Biochemist: How does a nanobody grip a surface where aromatic and aliphatic side chains lie among charged ones? It has to cover the greasy parts without stranding a charge away from water. Our target is a histone deacetylase from Actinomycetes.

Target sequence: MASAGYVWYAAYGSNLFARRLDYYRRGGNPPGTPRTYPGFRDPTPPRASRPLTLPGTIYFAWESPVWTGGVAFYADRPEAEWPAGTAARGYLLTVQQFEDLLAQEMYRVPGTGPRLDLAELTRHGSTRLGDGRYETLLRVADAAGYPVLTITSPWQPETVRLSKPSPRYLAMLAAGLRESHAWCTAEILAYLAELPGVHGFWPREDLCTAIRNY

Starting nanobody: QVQLVESGGGMVQPGGSLRLSCAASGFTFSDYDMHWVRRAPGKGPEWVSTIDDDDVFKYYADSVKGRFTISRDNAKNTLYLQMNSLKPEDTALYYCAKNQGRNRPRRIKDLYWGQGTQVTVSS

Structure prediction before any mutation:
């Protein structure tokens, strides 16, 4: 069975912060959460990582039992004027490691979920593993001979019920953006302030306070 | 100081080709995403194309996709735009642009813009 290939996992949420990804990789219980992650079947570190800017945008929806409040979802719809883009971090993973990430995003045991169909992703640019919040895969680019994949919902930001992200989730995004993109607080604020689920839900001064100290 | 100097514009008939160049100086060129933007008569600024710092991700406006190709040569600090199958609608002043910080701004007017080079597609 051909599971030896590699893919870039493009993380745009809490996995922008490498230590957060490490819970998916090695397993364990992140401080202050009820969730214990099983870990990858192969916990070998990613072969490479790098910052990425994806062409789409993110919005905040759903209600996370881990973070409380909305979490980020990617939409491949460009902005009206130009694709200012989504800050992401690419991790070069084996196909098996990516499948184990997918299983854990849906609170499932690695090795028990559907297998990745790279041929379908190449032909159609997307594949839907199910109707869940993180069961839609998008092929957003190619890099160094490997597809760049991201994980999102089947929802659209125009029709989904937006949800305000919690201060703790925003702080985690800020930490990830500082680590992966070397952004300062002002750059992070400018990035987050106008996103669906933040704009109109978070006054700018409160948003600045939430991201400043992390 | 930062300079972006475009060249390669001119007059061309519909269906023709042009190659634009942008000579960059005053910053570490290989650290920045680079962009082509244009301003047609009577229209506001329009994004054309973007290339990331290591030439891996390339993006195009729908109006130019399949006809224009962005590229860069980091050793020569030069950005390029190959424009094929030109249409009268492509007539505009074309600008090379860069991010002012490490992130892309929300609006293209907030990029650092070069001087521009005129492209005229006319019978």
């Amino acid at each position: 069975m051909a599971s030896a290939g590699y893919v870039w996992y493009a993380a745009y949420g809490s996995n922008l912060f490498a230590r957060r990804l490490d819970y998916y990789r090695r397993g364990g219980n992140p401080p202050g959460t009820p969730r214990t992650y099983p870990g990858f079947r192969d916990p070998t570190p990613p072969r490479a990582s790098r910052p990425l800017t994806l062409p789409g945008t993110i919005y905040f929806a759903w209600e996370s039992p881990v973070w409380t409040g909305g979490v980020a979802f990617y939409a491949d719809r460009p902005e009206a004027e130009w694709p200012a883009g989504t800050a992401a971090r690419g991790y070069l993973l084996t196909v098996q490691q990516f499948e184990d990430l997918l299983a854990q995003e849906m609170y499932r045991v690695p090795g028990t979920g559907p297998r990745l169909d790279l041929a379908e992703l190449t032909r159609h640019g997307s594949t839907r593993l199910g109707d869940g919040r993180y069961e839609t895969l998008l092929r957003v680019a190619d890099a160094a001979g490997y597809p760049v994949l991201t994980i999102t919902s089947p929802w659209q930001p125009e029709t989904v019920r937006l949800s305000k992200p919690s201060p703790r989730y925003l702080a985690m995004l800020a930490a990830g953006l500082r680590e992966s993109h070397a952004w300062c607080t002002a750059e992070i604020l400018a990035y987050l302030a106008e996103l669906p689920g933040v704009h109109g839900f978070w006054p700018r001064e409160d948003l600045c306070t939430a991201i400043r100290n992390y | 100081q930062v300079q972006l100097v475009e060249s390669g514009g001119g007059m061309v008939q519909p269906g023709g080709s042009l190659r634009l160049s942008c000579a960059a100086s005053g910053f570490t060129f290989s650290d920045y995403d680079m962009h082509w933007v244009r301003r047609a008569p009577g229209k506001g600024p329009e994004w054309v194309s973007t290339i990331d710092d290591d030439d891996v991700f390339k993006y195009y406006a729908d109006s130019v996709k399949g006809r224009f190709t962005i590229s860069r040569d980091n050793a020569k600090n030069t950005l390029y735009l190959q424009m094929n199958s030109l249409k009268p609608e492509d007539t505009a002043l074309y600008y090379c642009a860069k991010n002012q910080g490490r992130n892309r701004p929300r609006r293209i007017k907030d990029l650092y813009w070069g001087q521009g080079t005129q492209v005229t597609v006319s019978s």

Structural biologist: All structures and binding effects here are model predictions, with no assay behind them. Numbering is sequential along each chain and follows no antibody scheme. Each step mutates the best binder so far, the parent, and is compared with it.

Biochemist: What does R104→A do in CDR3?

Structural biologist: R104 lies against target T53, W82 and A84 and hydrogen-bonds to the P83 backbone. Alanine ranks far worse. No reliable pose emerges, suggesting that the long side chain helps seat this loop.

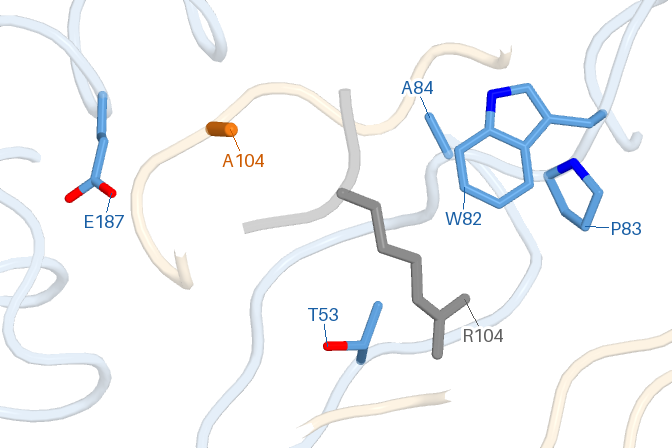
R104→A laid onto the parent's pose, with the old side chain gray, the new one orange, and target T53, W82, P83 and A84 blue. Dashes in these pictures mark polar contacts in a single prediction; the discussion ignores those that don't recur across predictions.

Biochemist: And D54→Y/I108→A?

Structural biologist: D54 in CDR2 forms a salt bridge with target R50, while I108 in CDR3 touches E81 and W82, its backbone hydrogen-bonding to E81. The pair is computed to be strongly unfavorable. Placement becomes uncertain, and either lost charge pairing or lost packing could be responsible.

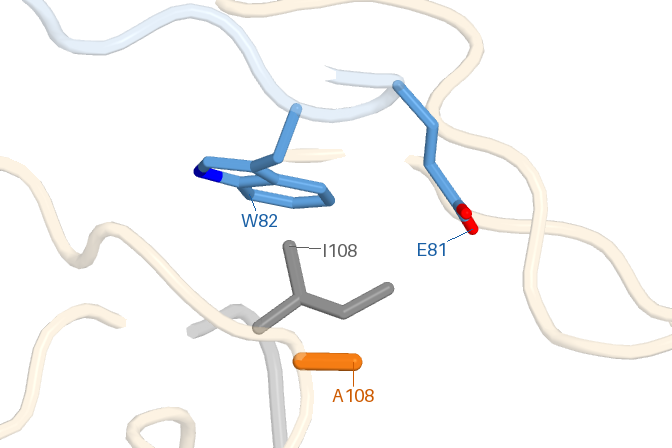
I108→A beside target E81 and W82.

Biochemist: What about R102→P in CDR3?

Structural biologist: R102 only grazes target W183 and E187. Proline ranks far worse, without a dependable pose. Such faint contacts don't explain that; proline may restrict the loop's backbone.

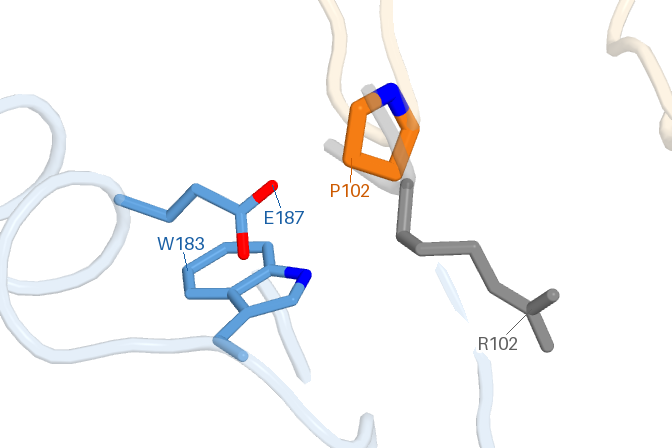
R102→P near target W183 and E187.

Biochemist: Next door, N103→L?

Structural biologist: N103 rests on target W183. Leucine is computed to be favorable, and this variant becomes the parent. It keeps W183 and reaches E187, A190 and Y191 on a target helix, whose nonpolar surfaces probably suit a hydrocarbon better than an amide.

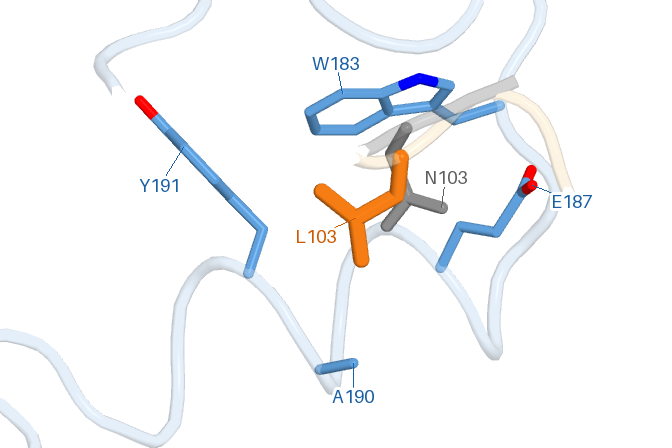
N103→L with target W183, E187, A190 and Y191.

Biochemist: How does R102→P fare on this parent?

Structural biologist: Here the R102 backbone hydrogen-bonds to target E187. The mutation ranks worse. Proline touches W183 and E187, but the bond disappears, as does binder L103's contact with E187, perhaps because the loop bends differently.

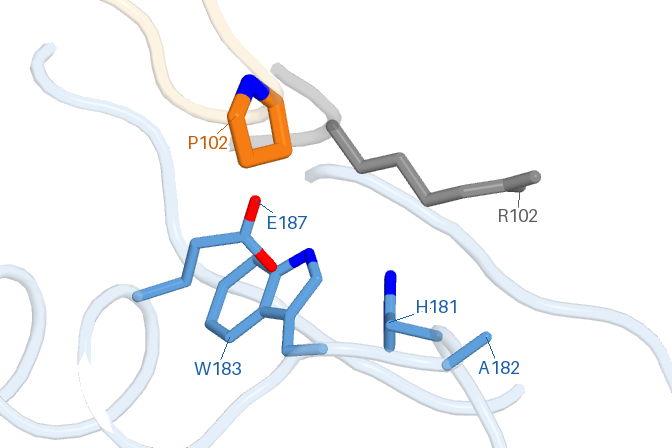
R102→P with target H181, A182, W183 and E187.

Biochemist: What of R104→K, keeping the charge?

Structural biologist: R104 still leans on target T53, W82 and A84. Lysine ranks far worse and cannot be placed confidently. Charge alone seems insufficient; arginine's flat guanidinium may matter in this pose.

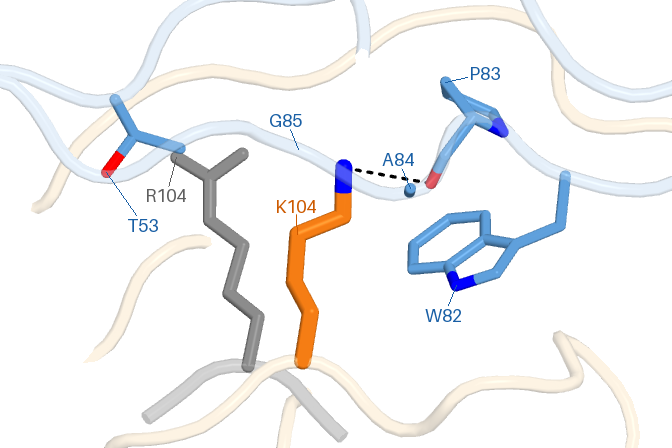
R104→K near target T53, W82 and A84.

Biochemist: And R102→Y?

Structural biologist: This replaces the arginine whose backbone bonds to target E187. It is computed to be strongly unfavorable, leaving no trustworthy pose. Proline's rigidity therefore cannot be the whole story here, and arginine itself may support the loop.

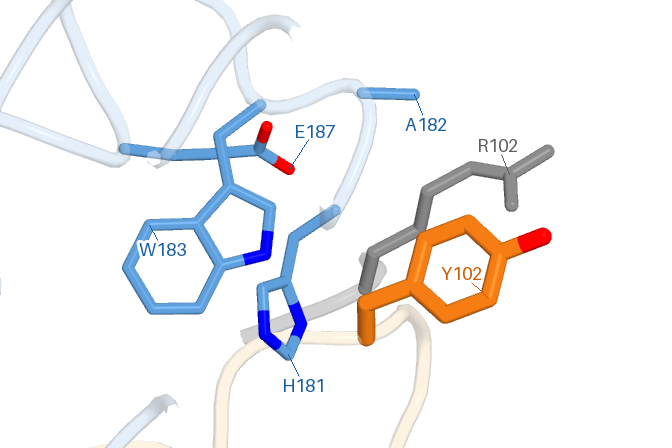
R102→Y beside target H181, A182, W183 and E187.

Biochemist: What happens with R104→S?

Structural biologist: The parent's arginine spans target T53, W82 and A84. Serine ranks far worse. It reaches only W82, apparently too short for this arrangement, and a new hydrogen bond from binder R102 to the target H181 backbone doesn't compensate.

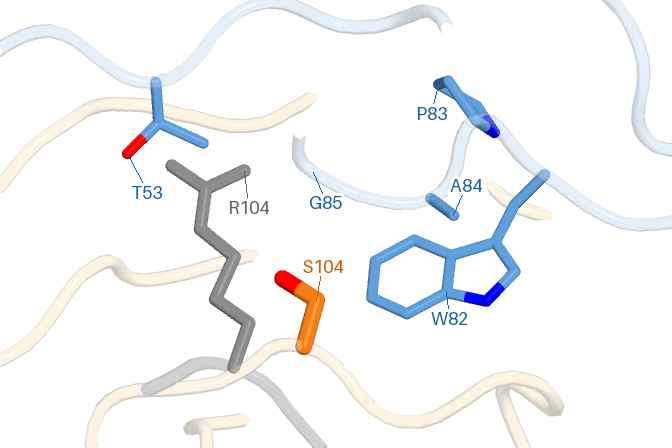
R104→S with target T53, W82 and A84.

Biochemist: How about the isomer, L103→I?

Structural biologist: Leucine covers target W183, E187, A190 and Y191. Isoleucine is computed to be unfavorable. It loses A190 and Y191, although binder R102 gains a salt bridge to E187 and a hydrogen bond to the A182 backbone. Branching nearer the backbone probably fits this patch less well.

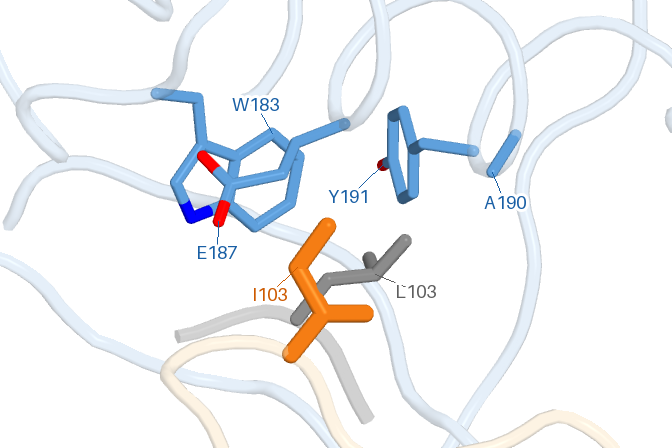
L103→I against target W183, E187, A190 and Y191.

Biochemist: And R104→L?

Structural biologist: Again the arginine starts on target T53, W82 and A84. Leucine ranks far worse, with no convincing placement. Hydrophobic bulk apparently cannot stand in for arginine in this parent.

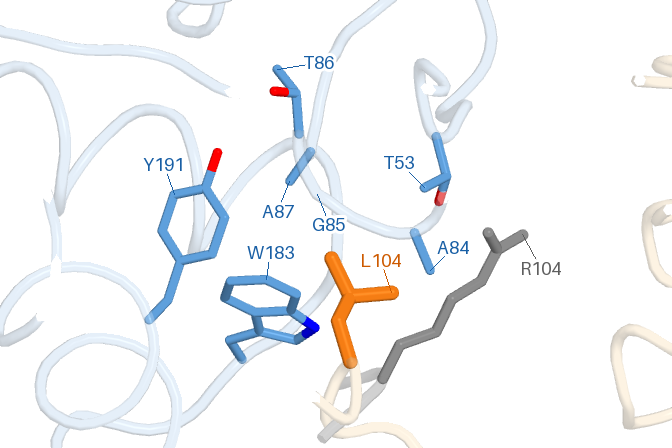
R104→L among target T53, A84, G85, W183 and Y191.

Biochemist: Over in CDR1, H35→Y?

Structural biologist: H35 sits against target W82. Tyrosine ranks worse. It still touches W82, and binder R102 gains contacts with target A182, W183 and E187, but binder R104 loses A84. The larger ring may nudge CDR3 aside.

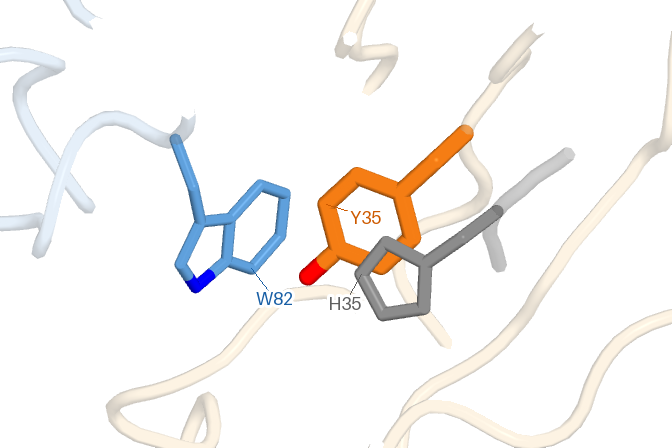
H35→Y beside target W82.

Biochemist: What does R106→S do in CDR3?

Structural biologist: R106 makes a salt bridge with target E79, touches E194 and hydrogen-bonds through its backbone to W82. Serine ranks about the same, so the parent stays. The backbone bond survives, while binder R104 trades target T53 and A84 for G85. The salt bridge looks dispensable.

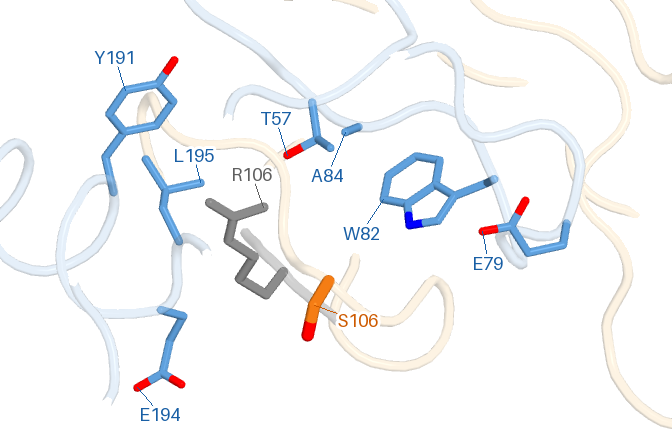
R106→S near target E79, W82 and E194.

Biochemist: And L103→N/R106→F together?

Structural biologist: L103 covers target W183 and the neighboring helix; R106 meets E79, W82 and E194. The combination is computed to be unfavorable. Asparagine holds no lasting contact, phenylalanine touches target G85, and the binder shifts, taking its H35 and W47 off W82. Losing leucine plausibly contributes, but phenylalanine's own effect isn't isolated.

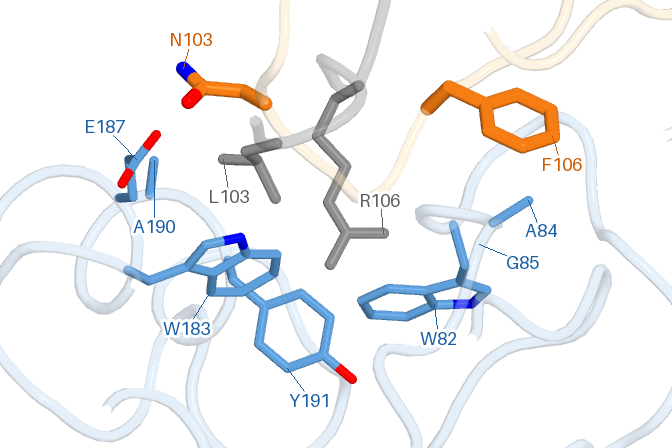
L103→N/R106→F with target W82, G85, W183 and Y191.

Biochemist: What about H35→E?

Structural biologist: The histidine ring contacts target W82. Glutamate ranks far worse, and the pose is unresolved. Burying a carboxylate against tryptophan is probably costly; taken with tyrosine, this suggests a preference for a compact ring.

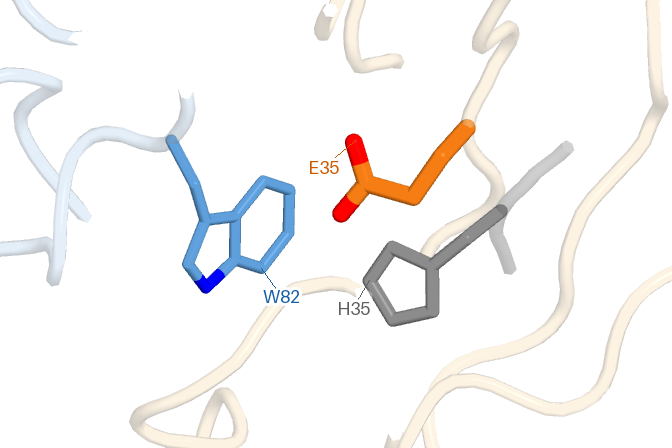
H35→E next to target W82.

Biochemist: And D55→G/R106→Y?

Structural biologist: D55 in CDR2 has no persistent target contact, while R106 engages target E79, W82 and E194. This pair ranks better and is carried forward. Glycine also stays clear of the target, while tyrosine lies on A84 and G85 and makes a backbone-to-backbone hydrogen bond with A84.

The binder also repositions. Its W47 gains target P55, its F57 gains W8 and R50 but loses A141, and its L103 leaves W183 and Y191. Tyrosine's packing or glycine's flexibility could drive this, so neither gets sole credit.

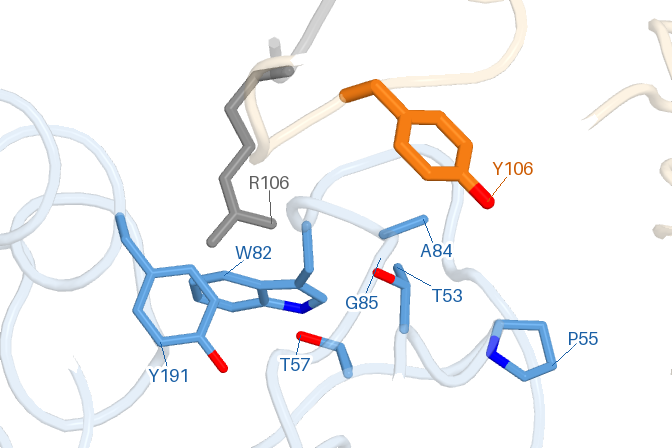
R106→Y among target P55, W82, A84 and G85.

Biochemist: What does R104→A do on this parent?

Structural biologist: R104 now hydrogen-bonds to target T53 and lies against T53 and W183. Alanine is computed to be roughly neutral and isn't kept. It merely brushes W183, so the shifted pose apparently no longer depends on arginine.

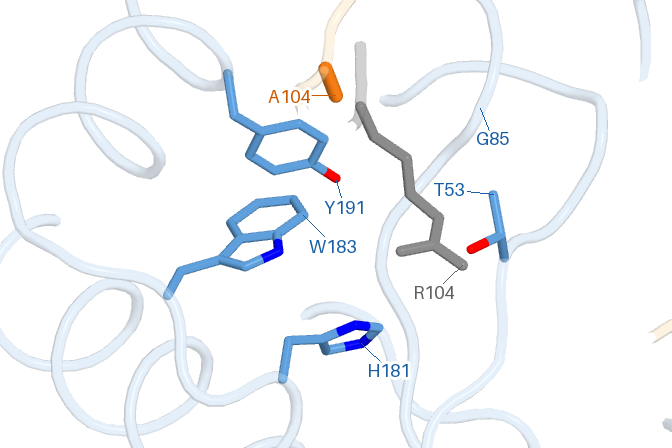
R104→A near target T53, G85, W183 and Y191.

Biochemist: And R104→S here?

Structural biologist: It replaces the same arginine on target T53 and W183. Serine ranks better and joins the parent. It hydrogen-bonds to the target G85 backbone and nestles against G85, W183 and Y191. Its hydroxyl probably supplies what alanine lacks. The same mutation ranks far worse in the earlier pose, so context matters.

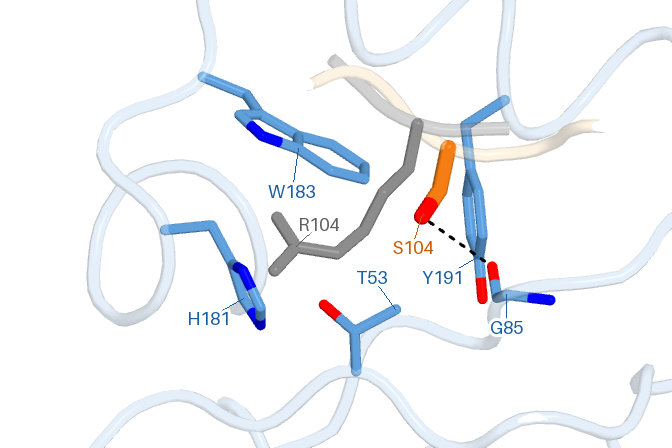
R104→S with target T53, G85, W183 and Y191.

Biochemist: What about Y59→G/S104→Y?

Structural biologist: Y59 in CDR2 covers target L54, P55 and A141, and S104 is tucked against G85, W183 and Y191. The pair is computed to be strongly unfavorable. No credible pose remains. Glycine may leave a gap, tyrosine may crowd the serine's niche, or both.

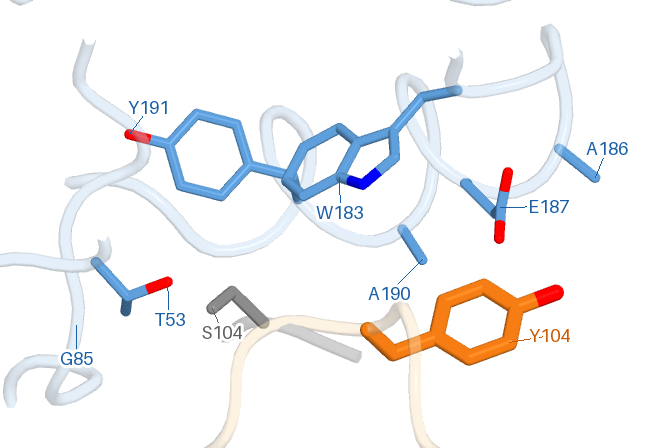
S104→Y among target G85, W183, E187 and Y191.

Biochemist: Which variant ranks best overall?

Structural biologist: The one carrying D55→G/N103→L/R104→S/R106→Y. It ranks far better than the start, and its interface is predicted with confidence.

Its sequence: QVQLVESGGGMVQPGGSLRLSCAASGFTFSDYDMHWVRRAPGKGPEWVSTIDDDGVFKYYADSVKGRFTISRDNAKNTLYLQMNSLKPEDTALYYCAKNQGRLSPYRIKDLYWGQGTQVTVSS

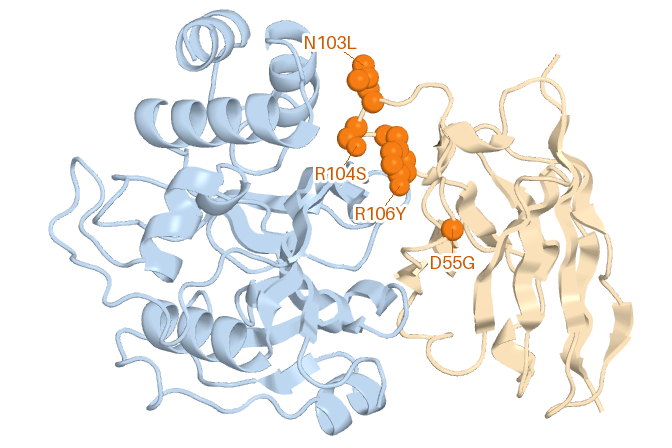
The whole final complex, with the target pale blue, the binder pale orange and side chains that differ from the start as orange spheres.

Biochemist: So what does this target want from a binder?

Structural biologist: The predictions favor a CDR3 fitted closely between the target's E81 to G85 loop and the helix bearing Y191. That means leucine at 103 against target E187, a small hydroxyl at 104 bonding to the G85 backbone, and tyrosine at 106 over A84 and G85, accompanied by glycine at binder position 55. Binder P105 rests on target P83 and Y191, and binder R107 pairs with E194.

In CDR2, the modelled interface uses acidic D52 and D54 against target R50, aromatic F57 over W8, L52 and V148, and aromatic Y59 over L54, P55 and A141, though no step isolates their contributions.

The predictions favor keeping histidine at 35 over tyrosine or glutamate, arginine at 102 over proline or tyrosine, and leucine at 103 over isoleucine or asparagine. They also argue against the pairs that strip away binder D54 and I108, or Y59 and S104. At position 104 the choice depends on the pose, with arginine favored before the shift and serine after it.